The surface this binder covers, on a dehydrogenase from Bacillales, is the exposed edge of a beta strand and a neighbouring patch of mostly nonpolar side chains. A strand edge offers free backbone groups, so another strand can lie alongside it and extend the sheet.

Target sequence: MSQLYRITRAFQENGESEASGISLEECKAYFASKPDFTYTTVFTVKGQTTMSIEGEFFMWSFGEAQIPFRHFQGDIYVSGTNKAVIPIMMEVAGDLRADVAEA

Starting design, a 92-residue minibinder: EPLKNVDVRIKIKKGKKGNKTVYYVTLTLTYKDDDDGDVDVLIILITIIRDKGGKLTVKFDKIYFKRNSKKLLKWFKNNKNKILSFIFQFLP

Here is the predicted structure of the unmutated complex.
Amino acid sequence: MSQLYRITRAFQENGESEASGISLEECKAYFASKPDFTYTTVFTVKGQTTMSIEGEFFMWSFGEAQIPFRHFQGDIYVSGTNKAVIPIMMEVAGDLRADVAEA
Amino acid sequence: EPLKNVDVRIKIKKGKKGNKTVYYVTLTLTYKDDDDGDVDVLIILITIIRDKGGKLTVKFDKIYFKRNSKKLLKWFKNNKNKILSFIFQFLP
Repeated sequence: MSQLYRITRAFQENGESEASGISLEECKAYFASKPDFTYTTVFTVKGQTTMSIEGEFFMWSFGEAQIPFRHFQGDIYVSGTNKAVIPIMMEVAGDLRADVAEA
Repeated sequence: EPLKNVDVRIKIKKGKKGNKTVYYVTLTLTYKDDDDGDVDVLIILITIIRDKGGKLTVKFDKIYFKRNSKKLLKWFKNNKNKILSFIFQFLP
């Protein structure tokens, strides 16, 4: 089973309040400065069937890979299945003054 | 005969019911039939309940269709486990 991580401020002083989480606007501003991230409101996987899911996604491009960083209610969710994502996940957490935890 | 180019669009909302997490999922299946040029739409409402042990229970609440969707309904029946497996990866 793949591991899901979240980038969160919930473990910090006053961090359990949604108002003190990572706002969507802060998230958009941060990722707009990152050249390997693309914002989209629909994540699409092509294959035998095209499947898409609505949400707030910041797609990390690494070679041919596209890995979603998904904002939801003050946290950013990231799949750890591709280990290459771990360094950038830690960088994003540090830049946003947040922590990485198991979701 | 398998249908080609079926699009599956997924929307997930999260709620709570007592001590359980509840996910309200809307599936919109769209198929353009190249033979007659019509667009078939099938909308399926699903509730997924996660108990404290992490067990997922799936309920298929309602099905809506705008045209004769027999082909699309059959396709859904044959592909529902694949769609559910994809959904489970995105439950927040």

At the start, the binder's first strand pairs with that edge, its Val8 and Ile10 forming backbone hydrogen bonds with target Thr50, Ser52 and Glu54. A binder helix sets Phe86 and Phe90 against the patch, which includes target Phe43, Val45, Met51 and Ile53.

In each round, a script makes one or more edits to the incumbent, the best binder design so far. All structures here are computer predictions, and all outcomes are calculated from their interfaces, not measured.

## Round 1: Lys11Glu

Q: What does Lys11Glu, a charge reversal in the first strand, do?

A: Predicted affinity falls. Lys11 lies against target Glu54, and with glutamate there the binder can no longer be placed reliably. Repulsion between two neighbouring acids is a likely cause. The starting design stays.

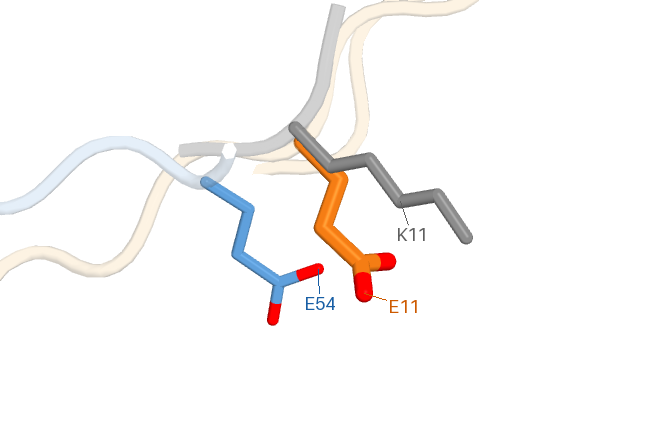
Lys11Glu beside target Glu54, with the old side chain in gray, the new one in orange and the target in blue. The close-ups each come from a single predicted structure, whose polar contacts are dashed; some don't hold up in repeat predictions, and the text doesn't count them.

## Round 2: Phe86Met

Q: How does Phe86Met, in the helix, fare?

A: It gives a poorer predicted binder. Phe86 rests on target Val45 and Met51, and methionine also reaches target Phe43 and Ile53. Elsewhere, binder Phe90 gains target Pro68, while binder Ile12 loses target Ile53. A flexible chain may touch more neighbours yet fill the space less well than a ring.

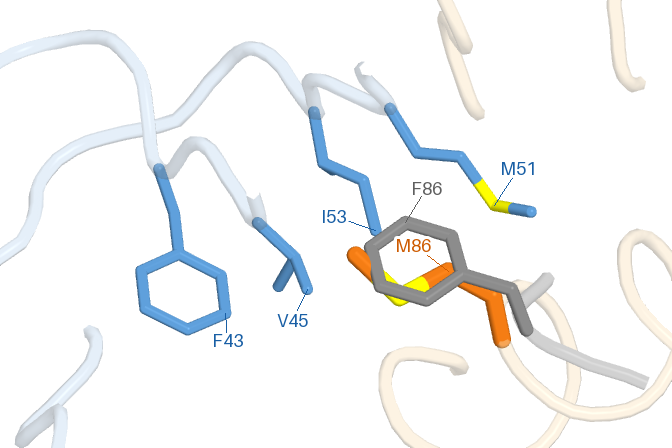
Phe86Met among target Phe43, Val45, Met51 and Ile53.

## Round 3: Val8His + Ile10Phe + Phe90Lys

Q: What follows from Val8His + Ile10Phe + Phe90Lys, spanning strand and helix?

A: Computed binding goes down sharply, and no dependable binding arrangement emerges. The original side chains cover target Met51, Ile53 and Phe43. Putting polar or charged groups on that greasy surface is plausibly costly, as is extra bulk, but the three effects cannot be separated.

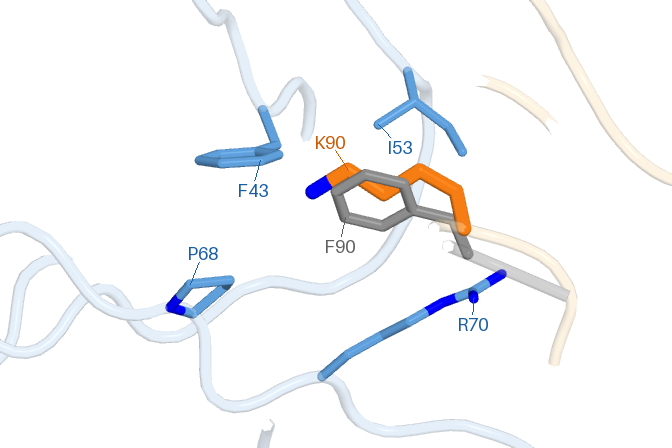
Phe90Lys, with the variant overlaid on the earlier design's pose, near target Phe43, Ile53, Pro68 and Arg70.

## Round 4: Pro92Val

Q: What happens with Pro92Val, at the binder's C-terminus?

A: Predicted affinity rises greatly, and this design becomes the incumbent. Proline touches target Phe72, whereas valine meets both Phe72 and Tyr77. Binder Phe90 also settles against target Arg70. Valine's branched, nonpolar side chain seems to suit the two aromatic rings, and removing proline's backbone constraint may help the tail fit.

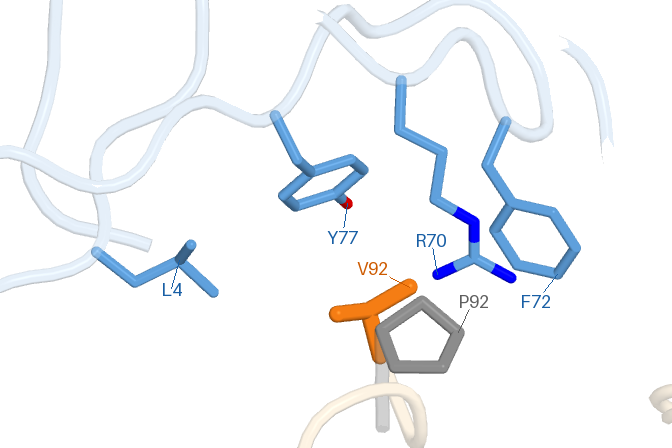
Pro92Val with target Leu4, Arg70, Phe72 and Tyr77.

## Round 5: Ile12Leu

Q: Does Ile12Leu, in the first strand, make a difference?

A: It is expected to enhance affinity, so Leu12 joins Val92 in the incumbent. Both isomers contact target Ile53, and no new partner accounts for the gain. Leucine branches farther from the backbone, which may allow a more comfortable fit.

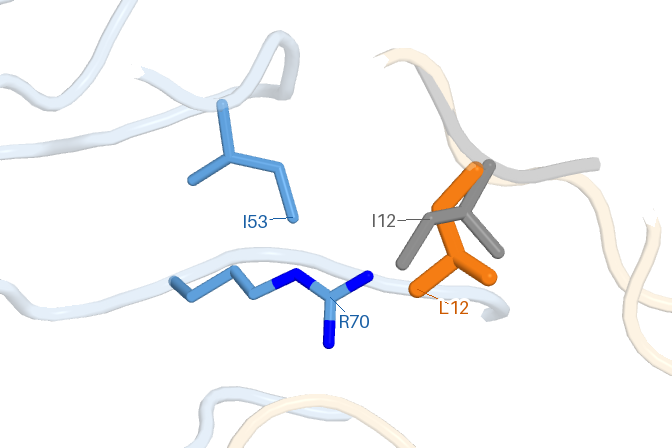
Ile12Leu near target Ile53 and Arg70.

## Round 6: Phe86Met

Q: What does Phe86Met do with Leu12 and Val92 in place?

A: Predicted affinity decreases steeply. In this incumbent, Phe86 spans target Phe43, Val45, Met51 and Ile53, and methionine gives up Ile53. Since methionine fares worse in both backgrounds, whether it adds a neighbour or loses one, the ring's broad, rigid shape is probably what matters.

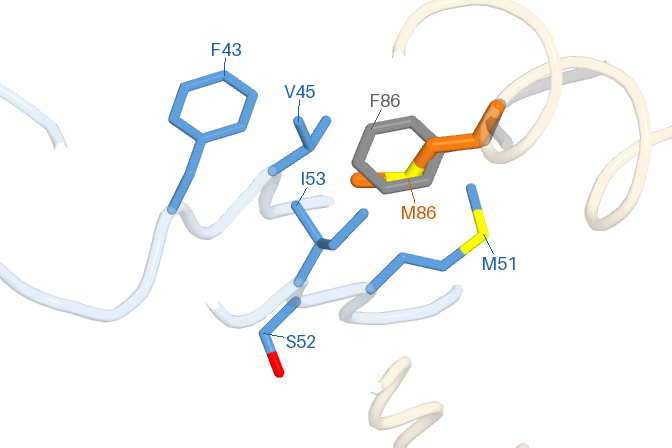
Phe86Met facing target Phe43, Val45, Met51, Ser52 and Ile53.

## Round 7: Arg9His

Q: How does the design respond to Arg9His, in the first strand?

A: Computed binding is about the same, and Arg9 stays. Both residues lie against target Val42 and Glu54. Histidine trades arginine's salt bridge with Glu54 for hydrogen bonds to target Ser52 and Glu54, apparently an even exchange.

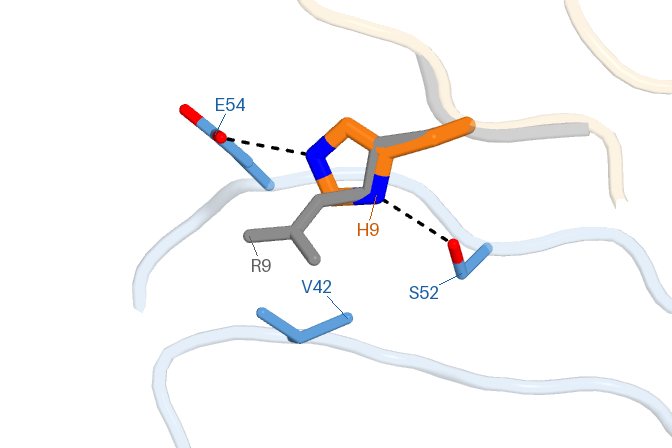
Arg9His alongside target Val42, Ser52 and Glu54.

## Round 8: Asp7Gln + Leu12Ala + Ile83Leu

Q: What comes of Asp7Gln + Leu12Ala + Ile83Leu, two strand edits and one in the helix?

A: The result is a far poorer predicted binder, with an uncertain position on the target. In the incumbent, Asp7 only grazes target Thr50, and Ile83 is equally marginal at target Met51. Shrinking Leu12, which covers target Ile53, is the natural suspect, though that edit is not tested alone.

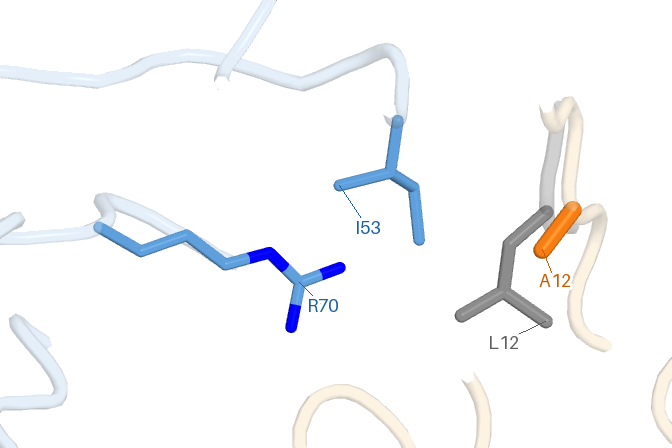
Leu12Ala near target Ile53 and Arg70.

## Round 9: Lys14Leu

Q: What is the effect of Lys14Leu, farther along the first strand?

A: Computed binding goes down. Leucine keeps lysine's contact with target Phe72 and adds target Gln73. However, binder Val6 loses its backbone hydrogen bond to target Thr50, and binder Leu12 parts from target Ile53. The local gain may come at the price of a less well seated strand.

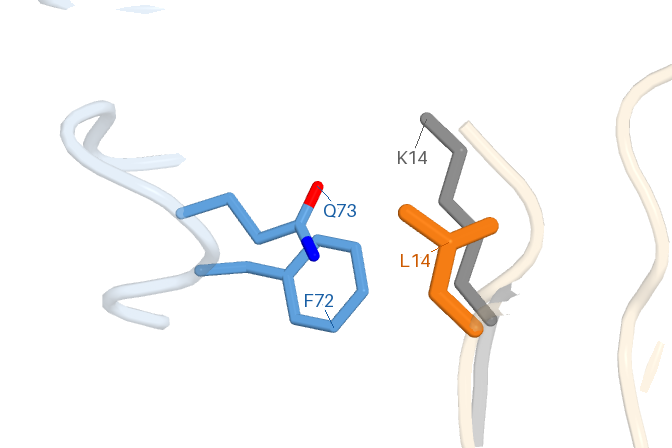
Lys14Leu beside target Phe72 and Gln73.

## Round 10: Asp7Glu + Val8Leu + Ile83Val

Q: How do the conservative edits Asp7Glu + Val8Leu + Ile83Val turn out?

A: Together they are expected to reduce affinity. Leu8 preserves the strand pairing and the contact with target Met51, Glu7 merely skims target Thr49 and Thr50, and Val83 has no lasting partner. Binder Val6 gains target Thr49, while binder Arg9 loses target Val42. These mixed changes point to no clear cause.

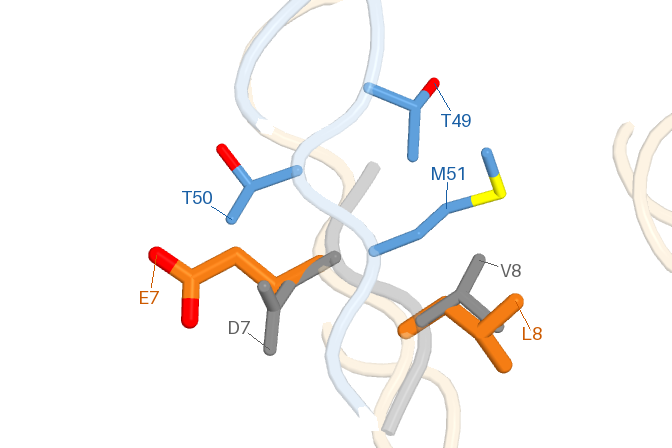
Val8Leu and Asp7Glu along target Thr49, Thr50 and Met51.

## Round 11: Phe90Tyr

Q: What happens when Phe90Tyr adds a hydroxyl to this helix ring?

A: Predicted affinity falls. Phe90 nestles among target Phe43, Ile53, Phe57 and Arg70. Tyrosine retains the backbone hydrogen bond to Arg70 but loses Phe43. Binder Phe86 also loses target Phe43, and binder Leu12 loses target Ile53. The pocket seems to have little room for a polar tip.

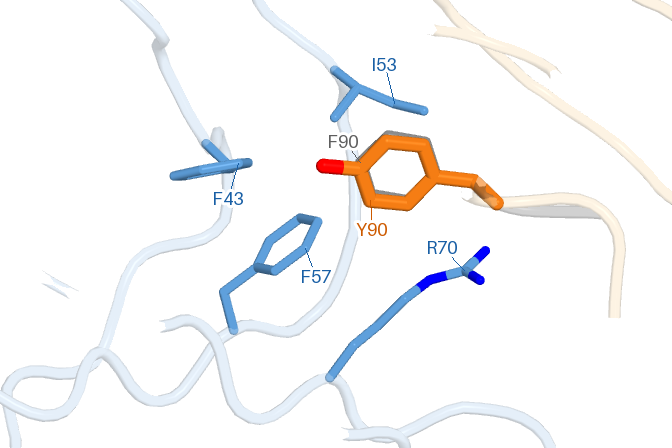
Phe90Tyr among target Phe43, Ile53, Phe57 and Arg70.

## Round 12: Lys14Glu

Q: How does the charge reversal Lys14Glu fare?

A: This variant is a poorer predicted binder. Glutamate touches target Phe72 just as lysine does, so the contacts leave the drop unexplained. Both leucine and glutamate remove a positive charge, which hints that lysine's charge or long reach is useful beside the aromatic ring.

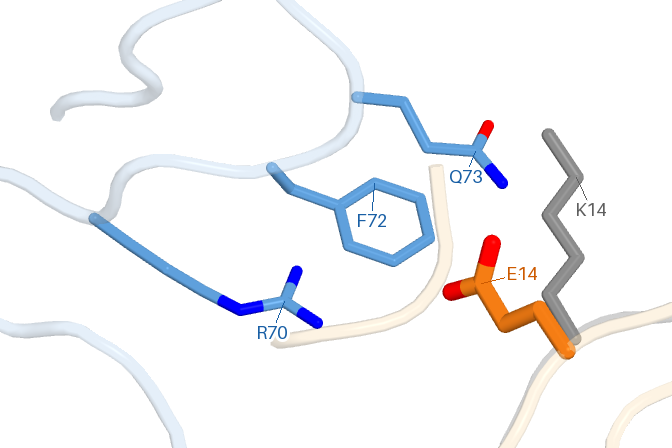
Lys14Glu with target Arg70, Phe72 and Gln73.

## Round 13: Val6Gln + Phe86Asn + Val92Ile

Q: What does Val6Gln + Phe86Asn + Val92Ile, affecting two loops and the helix, produce?

A: Predicted affinity falls a long way, and the complex cannot be modelled with confidence. In the incumbent, Val6 pairs with target Thr50, Val92 meets target Phe72 and Tyr77, and Phe86 covers the nonpolar patch. Small, polar asparagine looks ill suited to that patch, although the other edits may contribute.

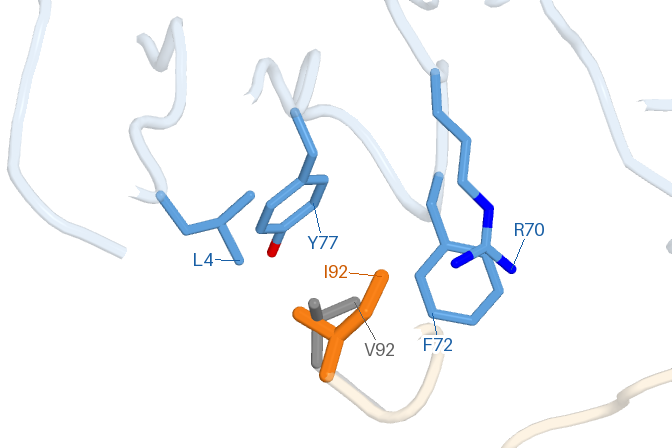
Val92Ile with target Leu4, Arg70, Phe72 and Tyr77.

## Round 14: Val8Thr + Arg9Tyr + Lys11Arg

Q: Where does Val8Thr + Arg9Tyr + Lys11Arg, all in the first strand, leave the design?

A: Predicted affinity holds roughly steady, and the incumbent remains. Thr8 maintains the backbone pairing and the contact with target Met51. Tyr9 lies across target Val42, Ser52 and Glu54, hydrogen bonding to the last. The salt bridge to Glu54 passes from binder position 9 to Arg11, so the changes may balance out.

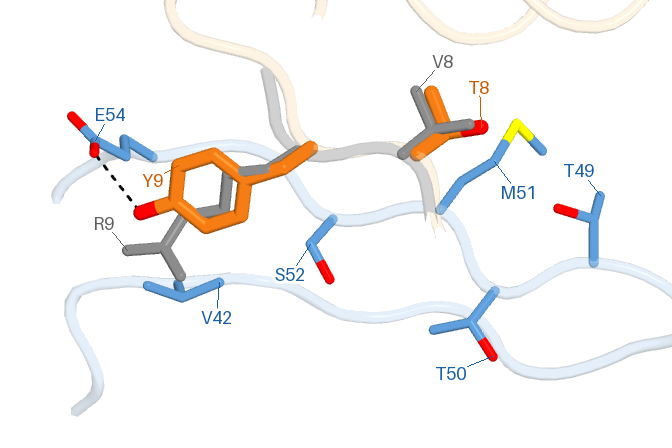
Val8Thr and Arg9Tyr with target Val42, Thr49, Thr50, Met51, Ser52 and Glu54.

## Round 15: Ile10Phe + Lys82Gln + Val92Leu

Q: What results from Ile10Phe + Lys82Gln + Val92Leu, in strand, helix and tail?

A: Computed binding goes down markedly. Each new residue keeps its predecessor's partners, while binder Arg9 gains target Ser52 and binder Lys14 gains a backbone hydrogen bond to target Gln73. But the binder loses Val6's hydrogen bond to target Thr50, Arg9's salt bridge to target Glu54 and Leu12's contact with target Ile53. Bulky Phe10 could be unsettling the strand, though no variant isolates it.

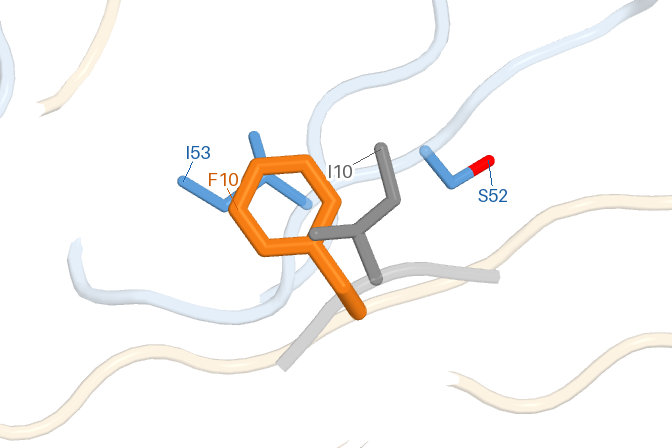
Ile10Phe against target Ser52 and Ile53.

## Round 16: Asp7Ser + Arg9Trp + Phe60Tyr

Q: What results from Asp7Ser + Arg9Trp + Phe60Tyr, in the first and fourth strands?

A: Predicted affinity increases, and all three edits enter the incumbent. Trp9 keeps target Val42 and Glu54, adds target Ser52, and replaces the salt bridge with a hydrogen bond to Glu54. Binder Ile10 also gains contact with Ser52. Ser7, like aspartate, only brushes target Thr50, and position 60 stays off the interface. Tryptophan's broad ring is a plausible contributor, but the credit belongs to the set.

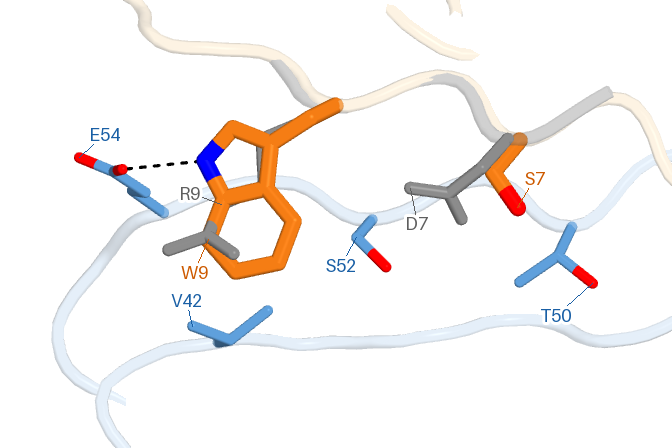
Arg9Trp and Asp7Ser with target Val42, Thr50, Ser52 and Glu54.

## Round 17: Asn81Lys

Q: Does Asn81Lys, which adds a charge to the helix, change anything?

A: Computed binding is essentially unchanged, and the edit is not kept. Neither side chain makes a lasting contact with the target, which probably explains the indifference.

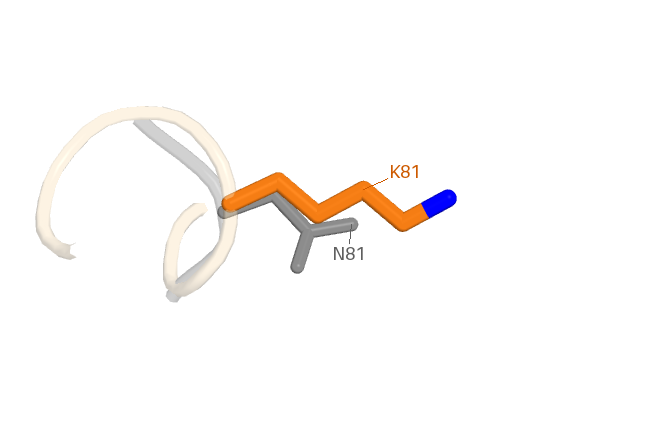
Asn81Lys, with no target residue near enough to be drawn.

## Round 18: Glu1Ser + Pro2Asn + Ile83Val

Q: How does Glu1Ser + Pro2Asn + Ile83Val, at the N-terminus and in the helix, fare?

A: Predicted affinity stays about level, so the incumbent stands. Positions 1 and 2 have no consistent target partner before or after, and either residue at 83 only grazes target Met51. Binder Ile10 loses its added contact with target Ser52 at no evident cost.

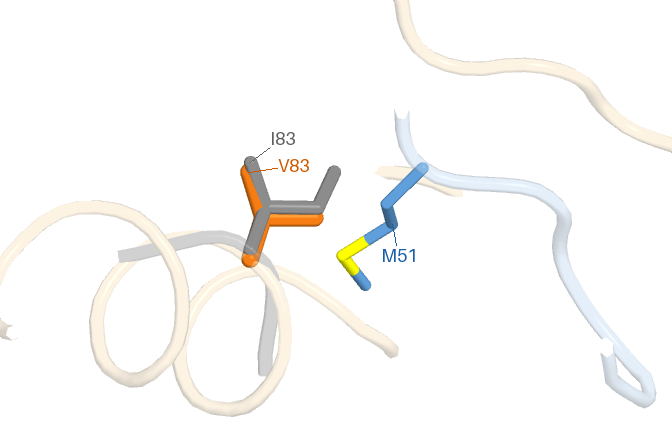
Ile83Val near target Met51.

## What this target wants

The best design overall carries Asp7Ser + Arg9Trp + Ile12Leu + Phe60Tyr + Pro92Val. It is a far better predicted binder than the start, and its interface is modelled with confidence.

Final sequence: EPLKNVSVWIKLKKGKKGNKTVYYVTLTLTYKDDDDGDVDVLIILITIIRDKGGKLTVKYDKIYFKRNSKKLLKWFKNNKNKILSFIFQFLV

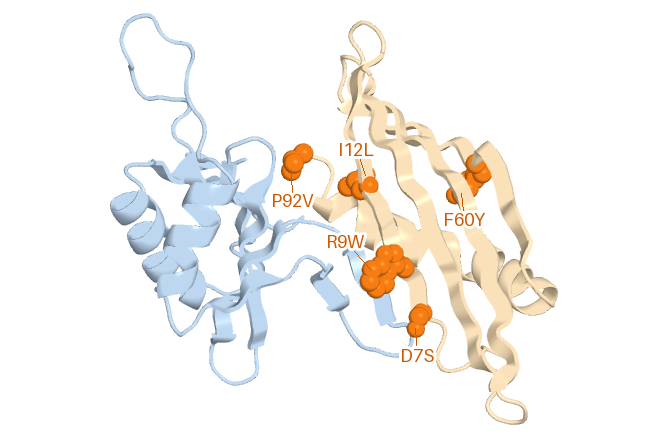
The final complex, with the target in pale blue, the binder in pale orange and side chains that differ from the start as orange spheres.

The predictions favor a binder strand that pairs through the backbones of positions 6, 8 and 10 with target Thr50, Ser52 and Glu54. Compact side chains look safest at 8 and 10, although larger ones appear only in combined edits. Position 9 accepts several residues that can cover target Val42 and bond to Glu54, with tryptophan in the best design. Leucine is preferred at 12, against target Ile53, along with a positive residue at 11, beside target Glu54, and lysine at 14, beside target Phe72.

Over the nonpolar patch, the predictions favor phenylalanine at binder positions 86 and 90. Valine at 92, against target Phe72 and Tyr77, gives the largest computed gain of any round. They argue against acids at 11 or 14, leucine at 14, methionine at 86 and tyrosine at 90, and more tentatively against shrinking Leu12 or putting strongly polar residues on the patch. Extra contacts at one position do not guarantee higher predicted affinity, especially when neighbouring contacts are lost in exchange.